An antibody against this site faces a problem of mixed chemistry: it must cover oily side chains while satisfying the charged and polar groups between them, across strands, helices and loops. The target is an AB hydrolase-1 domain-containing protein from Adineta steineri, possibly just one domain of it. All structures and binding effects here are computed and would need confirming by experiment.

Target sequence: MPVVIKERNVSCIWGGTLTGILLTNDAIPTDQTNEKTIKIIGIHGWLDNLNSLLPVAKQLIDRHPNYEIYLYDRAGHGFSSHLPQGFNYSAMHNLQDLRTVIQSLRWNKEQFSIIGHSYGAMLGTVVCTFRIYFRCVYSGLFCI

Starting antibody variable domains: VH: EVQLVESGGGLVQPGGSLRLSCAASGFTLSDYIMSWVRQAPGKGLEWVATISAGGSVTYYLDSVKGRFTISRDSSKNTLYLQMNSLRAEDTAVYYCAPPPYVTGSYWGQGTLVTVSS VL: DIQMTQSPSSLSASVGDRVTITCKASQNILDILAWYQQKPGKAPKTLIYLADSLETGVPSRFSGSGSGTDFTLTISSLQPEDFATYFCLQTYSLHSTFGQGTKVEIK

Here is the predicted structure of the unmutated complex.
Amino acid sequence: MPVVIKERNVSCIWGGTLTGILLTNDAIPTDQTNEKTIKIIGIHGWLDNLNSLLPVAKQLIDRHPNYEIYLYDRAGHGFSSHLPQGFNYSAMHNLQDLRTVIQSLRWNKEQFSIIGHSYGAMLGTVVCTFRIYFRCVYSGLFCI
Amino acid sequence: EVQLVESGGGLVQPGGSLRLSCAASGFTLSDYIMSWVRQAPGKGLEWVATISAGGSVTYYLDSVKGRFTISRDSSKNTLYLQMNSLRAEDTAVYYCAPPPYVTGSYWGQGTLVTVSS
Amino acid sequence: DIQMTQSPSSLSASVGDRVTITCKASQNILDILAWYQQKPGKAPKTLIYLADSLETGVPSRFSGSGSGTDFTLTISSLQPEDFATYFCLQTYSLHSTFGQGTKVEIK
């Protein structure tokens, strides 16, 4: 079952670019969106990058053709921009970037889920548990 | 139609400089991670440099660090490789390419750089 | 940097043979590995990405397998047009590296 991968990058108000990829299944045409598309954002863990979630995302798409998964490199990781001098790599900054990701994808008005490793799973739990984004319906931890 | 066209190769003496260009059409180059890959005559492929979509993150092959600079010009939709202090071992065909996991990835036909006395 | 070691460096086979090429990474790269085919005088062409995902338009006789450090490209029934050099590439690390290549010659 073919997994389609396209780059989808996000420009941030702090001047940088977050590098990301959108994974879909080629067997489901986009004009059939009335079939319940399940939207998922994957957030990598401490000192890692989006590649750590690629194998799991591929398996999820293979098993669930209606899934749409976005994976991105957090600021200062992988191919994403580093923060400007004077900024801190805090959990709050990571949450602000996640908000920008959700808005760039236009998922802020749709139901979506978050999966993550370790630190990334913590960010997802904060978003969904504390209703920072009302439409987050699930956050889960993947251990590799 | 997506196309990548490399240019700027040629014959140069050791210690000289060249700037390679990769003109993209059919897509916006600054939306993608882009790389330069080279192949010496009769030899294998060697990754040389990568630039992030935002342009602020770059990685280089150790043997070219300090001599080569990858860059892009968004207004011209063009990727560059500035090569300084060229050596005979830099002789190769140079290709520009996106990452392999991007569906529909296309390589150009390459441009030959010859470094010879 | 992550070293990629291909085996064999070259091989000769007949049309219809099953051909296997291996690639070993110096460390765990999950399944973030691609296979390329290059014919003389041409740019490389992607065959497989993510270890086992077949690129659009690539014949089904090509398959990939493996994860971690050990990876295999298999051609189930070699055809005359498969005469080429094959490369693996890891992009798990931000410093991507190619294997040295495997030249397949058809007798």

Numbering runs sequentially along each chain. Antibody residues are marked heavy-chain or light-chain, and unmarked residues belong to the target. Each mutant is compared with the baseline, the best design so far.

Problem: Light-chain Ile32 touches Asn51 and Leu54, and light-chain Leu94 touches Gly78 and Phe79. If we introduce light-chain Ile32→Val and Leu94→Phe, does predicted binding go down?

Solution: Yes, it drops. The valine misses Leu54, the phenylalanine misses Phe79, and light-chain Thr91 loses its backbone hydrogen bond to Asn51. These losses probably outweigh the gains, which include a salt bridge from light-chain Asp31 to Lys58. Neither replacement is kept.

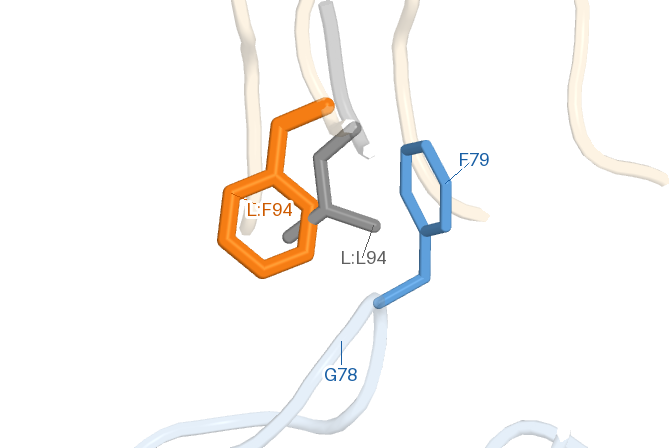
Light-chain Leu94→Phe beside Gly78 and Phe79, with the old side chain gray, the new one orange and target residues blue. Each close-up shows one of several predicted models, with close polar atoms joined by dashes; a bond that most other predictions lack is treated as absent in the text.

Problem: Heavy-chain Ile33 contacts Thr19 and Phe79 and makes a backbone hydrogen bond to Glu7. Light-chain Tyr49 hydrogen-bonds to the Val3 backbone. Up, down or flat: how do heavy-chain Ile33→His and light-chain Tyr49→Asp affect predicted binding?

Solution: Far down, with no reliable placement of the antibody. Histidine may be too polar beside Phe79, or aspartate too short to reach Val3. The baseline stays.

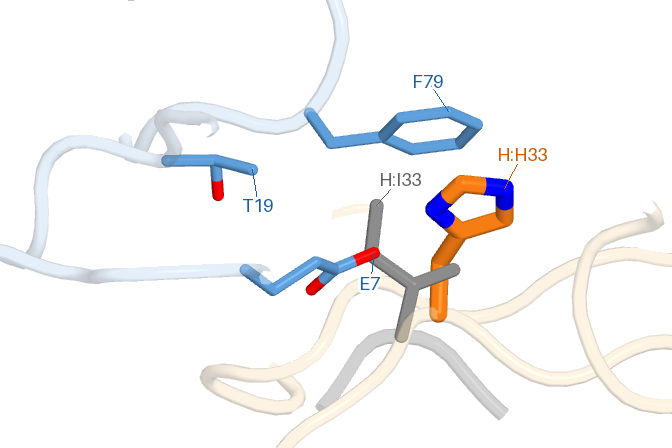
Heavy-chain Ile33→His with Glu7, Thr19 and Phe79.

Problem: Heavy-chain Ser52 lies against Phe79, and light-chain Asp52 forms a salt bridge with Lys58. Do heavy-chain Ser52→Arg and light-chain Asp52→Tyr enhance predicted binding?

Solution: No, they reduce it sharply, and the binding geometry becomes uncertain. Arginine may crowd Phe79, while tyrosine gives up the charge that pairs with Lys58. Both are discarded.

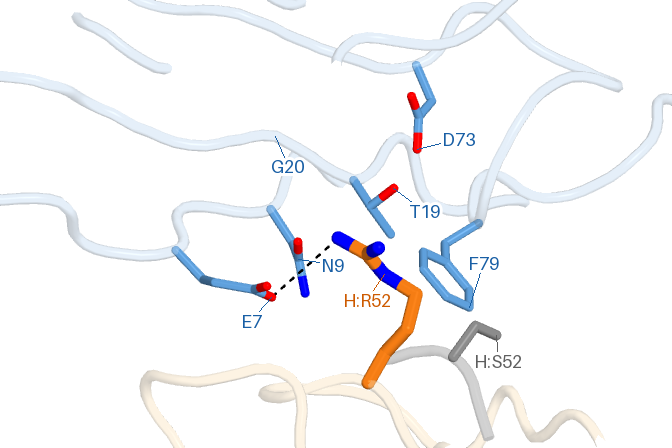
Heavy-chain Ser52→Arg amid Glu7, Asn9, Thr19, Asp73 and Phe79.

Problem: Light-chain Ser53 only grazes Lys58. What is the expected outcome of light-chain Ser53→Thr?

Solution: Probably unchanged binding. Threonine brushes Val3 as well as Lys58, but its extra methyl group seems to bury too little surface to matter. The serine stays.

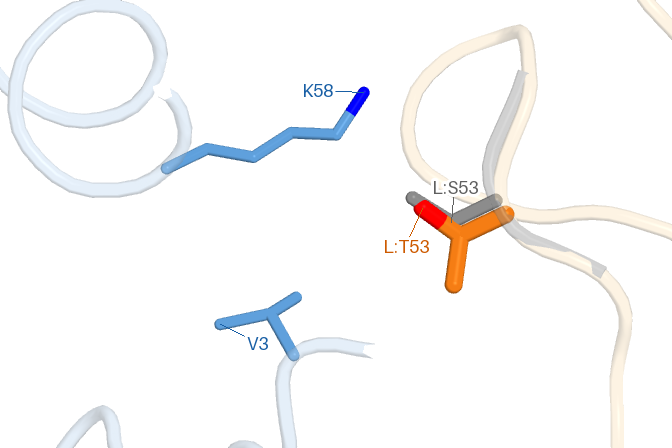
Light-chain Ser53→Thr near Val3 and Lys58.

Problem: Heavy-chain Thr50 touches Phe79, and heavy-chain Thr103 shares a backbone-to-backbone hydrogen bond with Ile5. With heavy-chain Thr50→Phe and Thr103→Phe, is the antibody predicted to hold on any differently?

Solution: Yes, it loses hold badly, and no dependable complex emerges. One or both rings may be too large for spaces that suit threonine. The mutant is set aside.

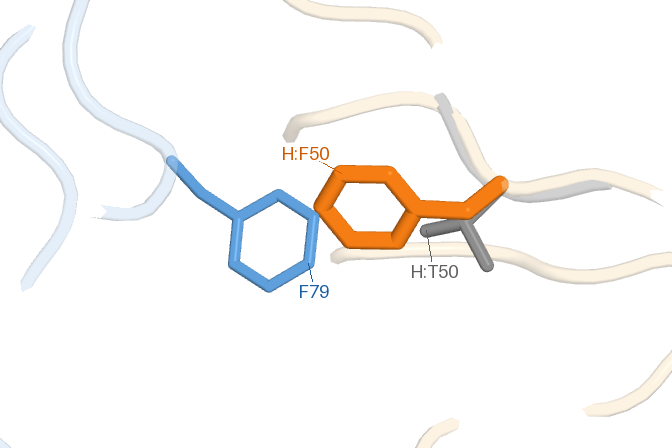
Heavy-chain Thr50→Phe beside Phe79, with the mutant laid onto the baseline's pose.

Problem: Light-chain Tyr49, a framework residue, hydrogen-bonds to the Val3 backbone. Does light-chain Tyr49→Trp hurt predicted binding?

Solution: Yes, it hurts. Tryptophan rests on Ile5, and light-chain Ile32 gains contact with Pro55, but the hydrogen bond disappears. The bulkier ring apparently gains too little to compensate, so tyrosine remains.

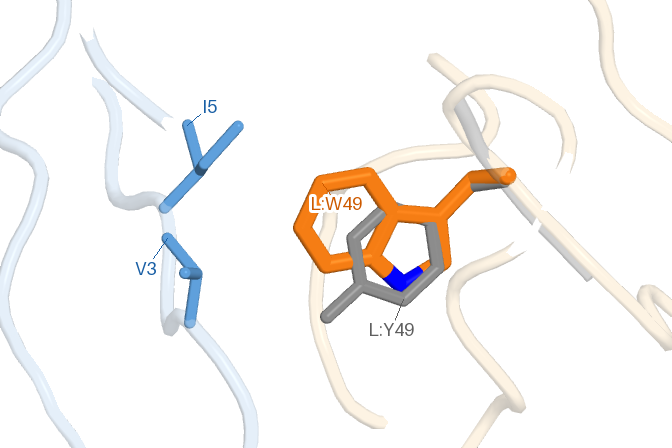
Light-chain Tyr49→Trp with Val3 and Ile5.

Problem: Heavy-chain Tyr59 leans on Phe79, and light-chain Tyr92 makes a backbone hydrogen bond to Asn51. If we introduce heavy-chain Tyr59→Phe and light-chain Tyr92→Glu, does predicted binding go down?

Solution: Yes, steeply, and the antibody cannot be placed with confidence. Glutamate is the likelier cause because it brings negative charge near Asp48, though this pair cannot establish that. Neither is adopted.

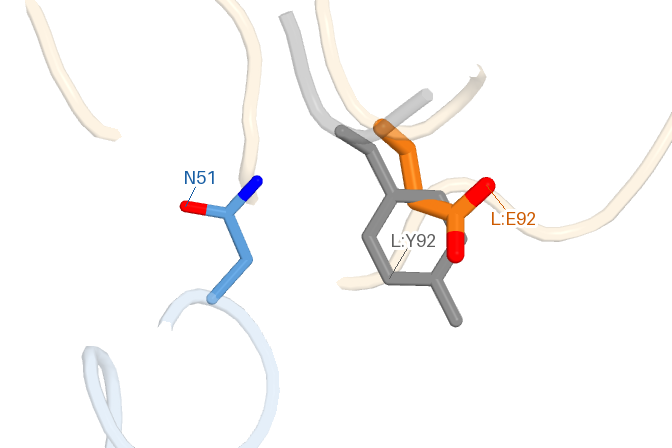
Light-chain Tyr92→Glu beside Asn51, with the mutant laid onto the baseline's pose.

Problem: Heavy-chain Ser56 hydrogen-bonds to Ser81, and light-chain Ile32 covers Asn51 and Leu54. Up, down or flat: what do heavy-chain Ser56→Gln and light-chain Ile32→Ala do to predicted binding?

Solution: Far down, leaving no trustworthy contacts to inspect. Glutamine may overshoot Ser81, and alanine may leave a gap against the helix. The baseline stands.

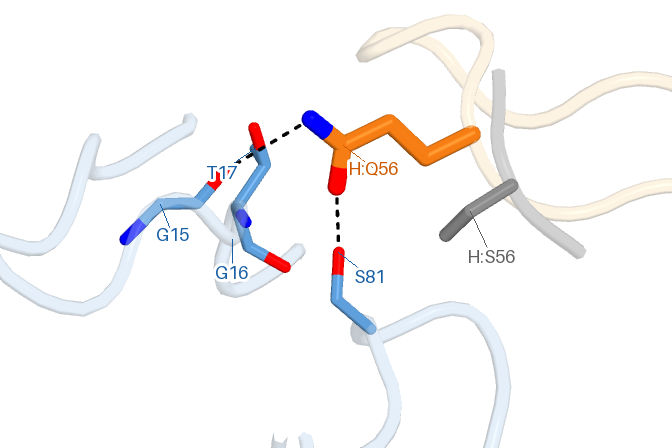
Heavy-chain Ser56→Gln near Gly15, Gly16, Thr17 and Ser81.

Problem: Heavy-chain Asp31 makes a backbone hydrogen bond to Asn9, and light-chain Leu30 touches Ser52 and Pro55. Do heavy-chain Asp31→Tyr and light-chain Leu30→Ser enhance predicted binding?

Solution: No, they greatly reduce it, and the modelled arrangement is doubtful. Losing leucine's nonpolar cover on the helix is a plausible cause, but the added ring could also contribute. Both are dropped.

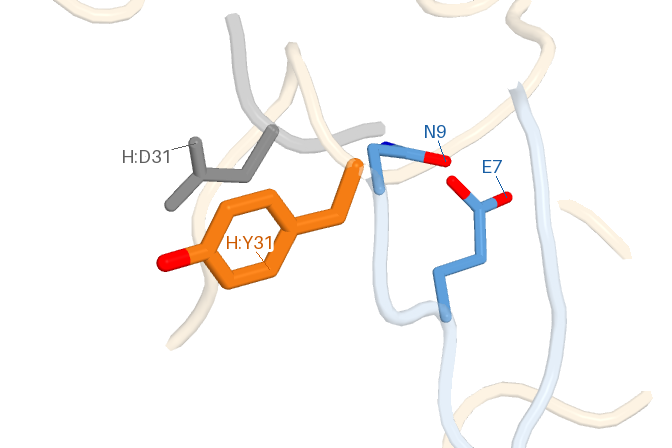
Heavy-chain Asp31→Tyr near Glu7 and Asn9, with the mutant laid onto the baseline's pose.

Problem: Heavy-chain Val102 rests against Glu7. What is the expected outcome of heavy-chain Val102→Ile?

Solution: Probably unchanged binding. Isoleucine also reaches Lys6, and heavy-chain Thr103 gains a hydrogen bond to the Ile5 backbone. These contacts do not explain the flat result. Valine is retained.

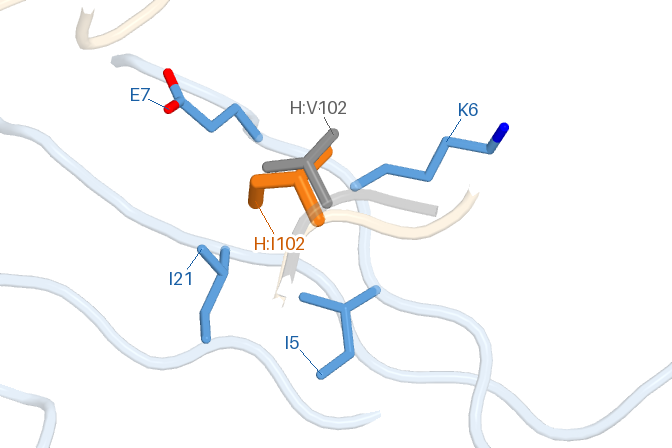
Heavy-chain Val102→Ile with Ile5, Lys6, Glu7 and Ile21.

Problem: Heavy-chain Tyr32 lies against Glu7, and light-chain Asp31 against Pro55. With heavy-chain Tyr32→Arg and light-chain Asp31→Ser, is the antibody predicted to hold on any differently?

Solution: Yes, it holds on better. Arginine keeps the Glu7 contact, while serine only skims Pro55. Positive charge beside the glutamate probably helps, as might removing a carboxylate from beside proline, but the effects cannot be separated. Both enter the baseline.

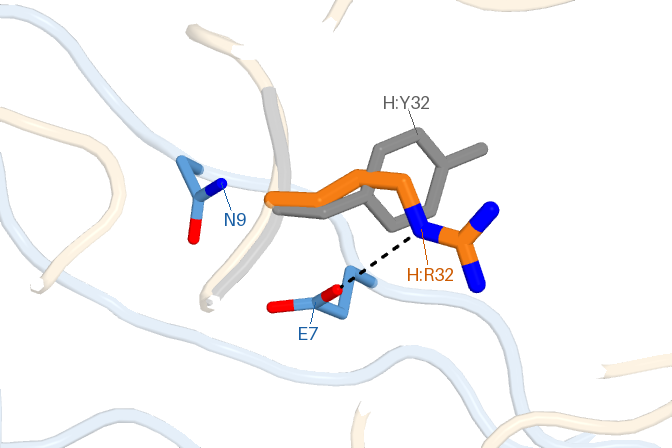
Heavy-chain Tyr32→Arg with Glu7 and Asn9.

Problem: In this baseline, light-chain Tyr92 touches Asn51 and makes a backbone hydrogen bond to it. Does light-chain Tyr92→Arg hurt predicted binding?

Solution: No, it helps. Arginine forms a salt bridge with Asp48, and light-chain Tyr49 gains contact with Ile5. Charge pairing is the likely reason, consistent with the poor showing of the mutant carrying glutamate here. The arginine is carried forward.

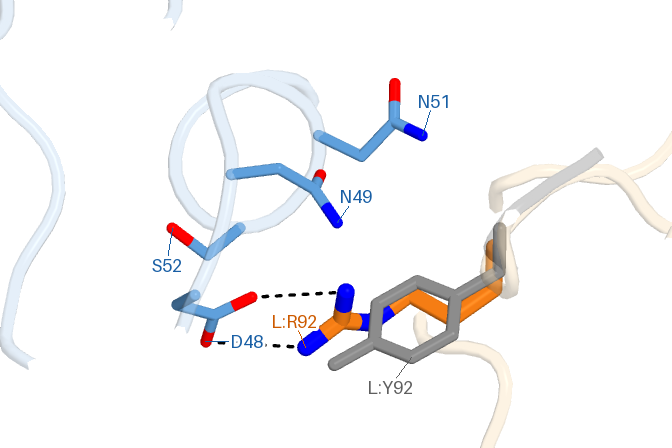
Light-chain Tyr92→Arg among Asp48, Asn49, Asn51 and Ser52.

Problem: Heavy-chain Pro99 and Pro100, in the third hypervariable loop, make no lasting target contact. If we introduce heavy-chain Pro99→Gly and Pro100→Phe, does predicted binding go down?

Solution: No, it goes up. The phenylalanine meets Phe79, and the glycine grazes Glu7. Heavy-chain Tyr101 gains Thr19 and Asn49, and heavy-chain Tyr59 gains Gly78. In exchange, heavy-chain Ile33 leaves Thr19, and heavy-chain Thr103 loses its Val4 contact and backbone bond with Ile5. Removing the rigid prolines probably lets the loop resettle with its rings against the target. Both replacements join the baseline.

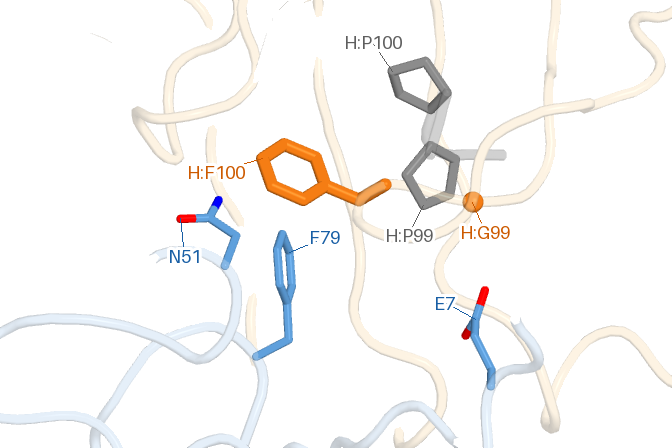
Heavy-chain Pro99→Gly and Pro100→Phe with Glu7, Asn51 and Phe79, the old antibody laid onto the new pose.

Problem: Heavy-chain Tyr59 now touches Gly78 and Phe79 and hydrogen-bonds to the Gly78 backbone. Light-chain Ser53 hydrogen-bonds to Lys58. Up, down or flat: how do heavy-chain Tyr59→Met and light-chain Ser53→Gly affect predicted binding?

Solution: Flat. Methionine keeps only Phe79, and glycine hardly reaches Lys58. Light-chain Tyr49 picks up Ile5, while light-chain Arg92 leaves Ser52. The two lost hydrogen bonds seem to contribute little. The baseline is unchanged.

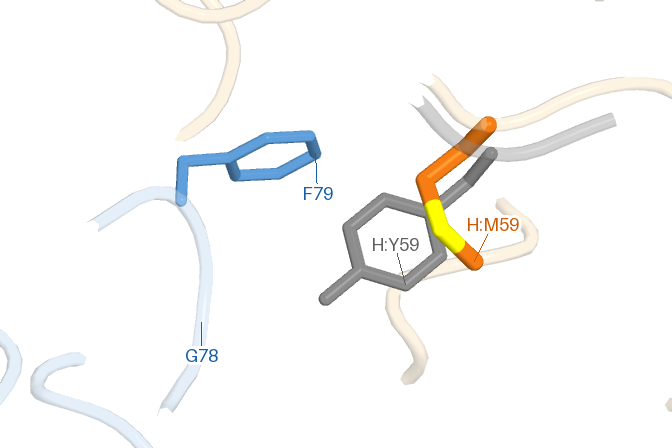
Heavy-chain Tyr59→Met beside Gly78 and Phe79.

Problem: Heavy-chain Tyr59 has those same contacts, and light-chain Tyr49 now only brushes Val3, Ile5 and Lys58. Do heavy-chain Tyr59→Phe and light-chain Tyr49→Phe enhance predicted binding?

Solution: No, it is essentially unaltered. Heavy-chain Phe59 keeps Phe79 but loses Gly78, and light-chain Phe49 settles against Val3 and Ile5. Light-chain Ile32 gains Leu54, and light-chain Arg92 leaves Ser52. Both hydroxyls appear dispensable in this baseline, which casts further suspicion on light-chain Glu92 in the earlier pair. Neither replacement is kept.

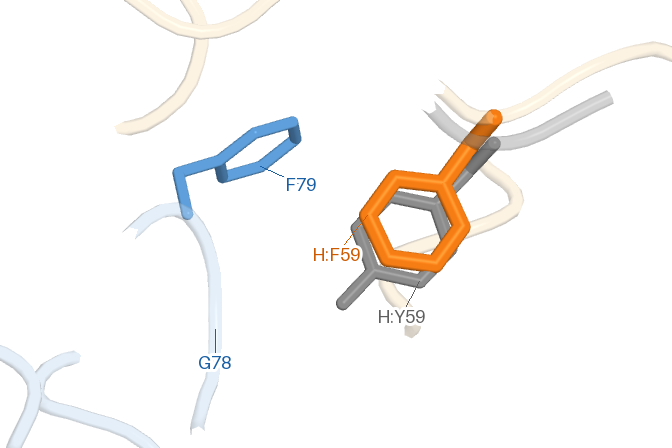
Heavy-chain Tyr59→Phe beside Gly78 and Phe79.

The best design overall carries heavy-chain Tyr32→Arg, Pro99→Gly and Pro100→Phe, with light-chain Asp31→Ser and Tyr92→Arg. Its interface is confidently modelled, and it is predicted to bind far better than the start.

Final sequence: VH: EVQLVESGGGLVQPGGSLRLSCAASGFTLSDRIMSWVRQAPGKGLEWVATISAGGSVTYYLDSVKGRFTISRDSSKNTLYLQMNSLRAEDTAVYYCAPGFYVTGSYWGQGTLVTVSS VL: DIQMTQSPSSLSASVGDRVTITCKASQNILSILAWYQQKPGKAPKTLIYLADSLETGVPSRFSGSGSGTDFTLTISSLQPEDFATYFCLQTRSLHSTFGQGTKVEIK

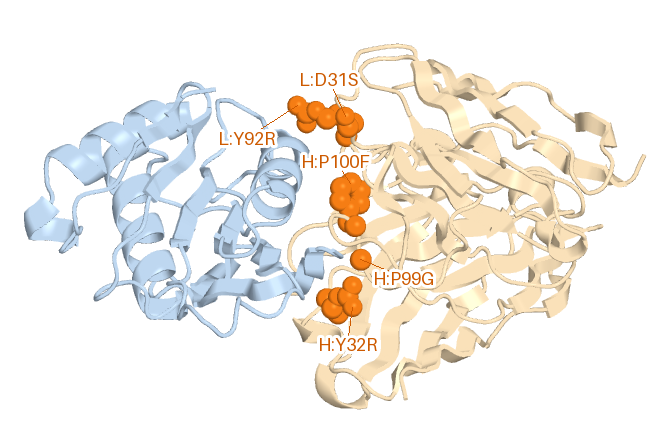
The whole final complex, with the target pale blue, the antibody pale orange and side chains that differ from the start as orange spheres.

The predictions favor surrounding Phe79 with aromatic and aliphatic side chains: heavy-chain Ile33, Val57, Phe100 and Tyr101, light-chain Leu94, and a tyrosine, phenylalanine or methionine at heavy-chain 59. Heavy-chain Tyr101 also hydrogen-bonds to Asp73, in a loop that seems better off without its prolines. The target's acids favor positive partners, with heavy-chain Arg32 bridging to Glu7 and light-chain Arg92 to Asp48. The helical surface from Asn51 to Lys58 suits nonpolar cover from light-chain Leu30, Ile32 and Leu50, with backbone hydrogen bonds to Asn51 from light-chain Thr91 and Arg92.

The predictions disfavor tryptophan at light-chain 49. Less certainly, because these replacements come in pairs, they argue against enlarging the small heavy-chain residues 50, 52 and 56, shrinking light-chain Leu30 or Ile32, and placing negative charge near Asp48.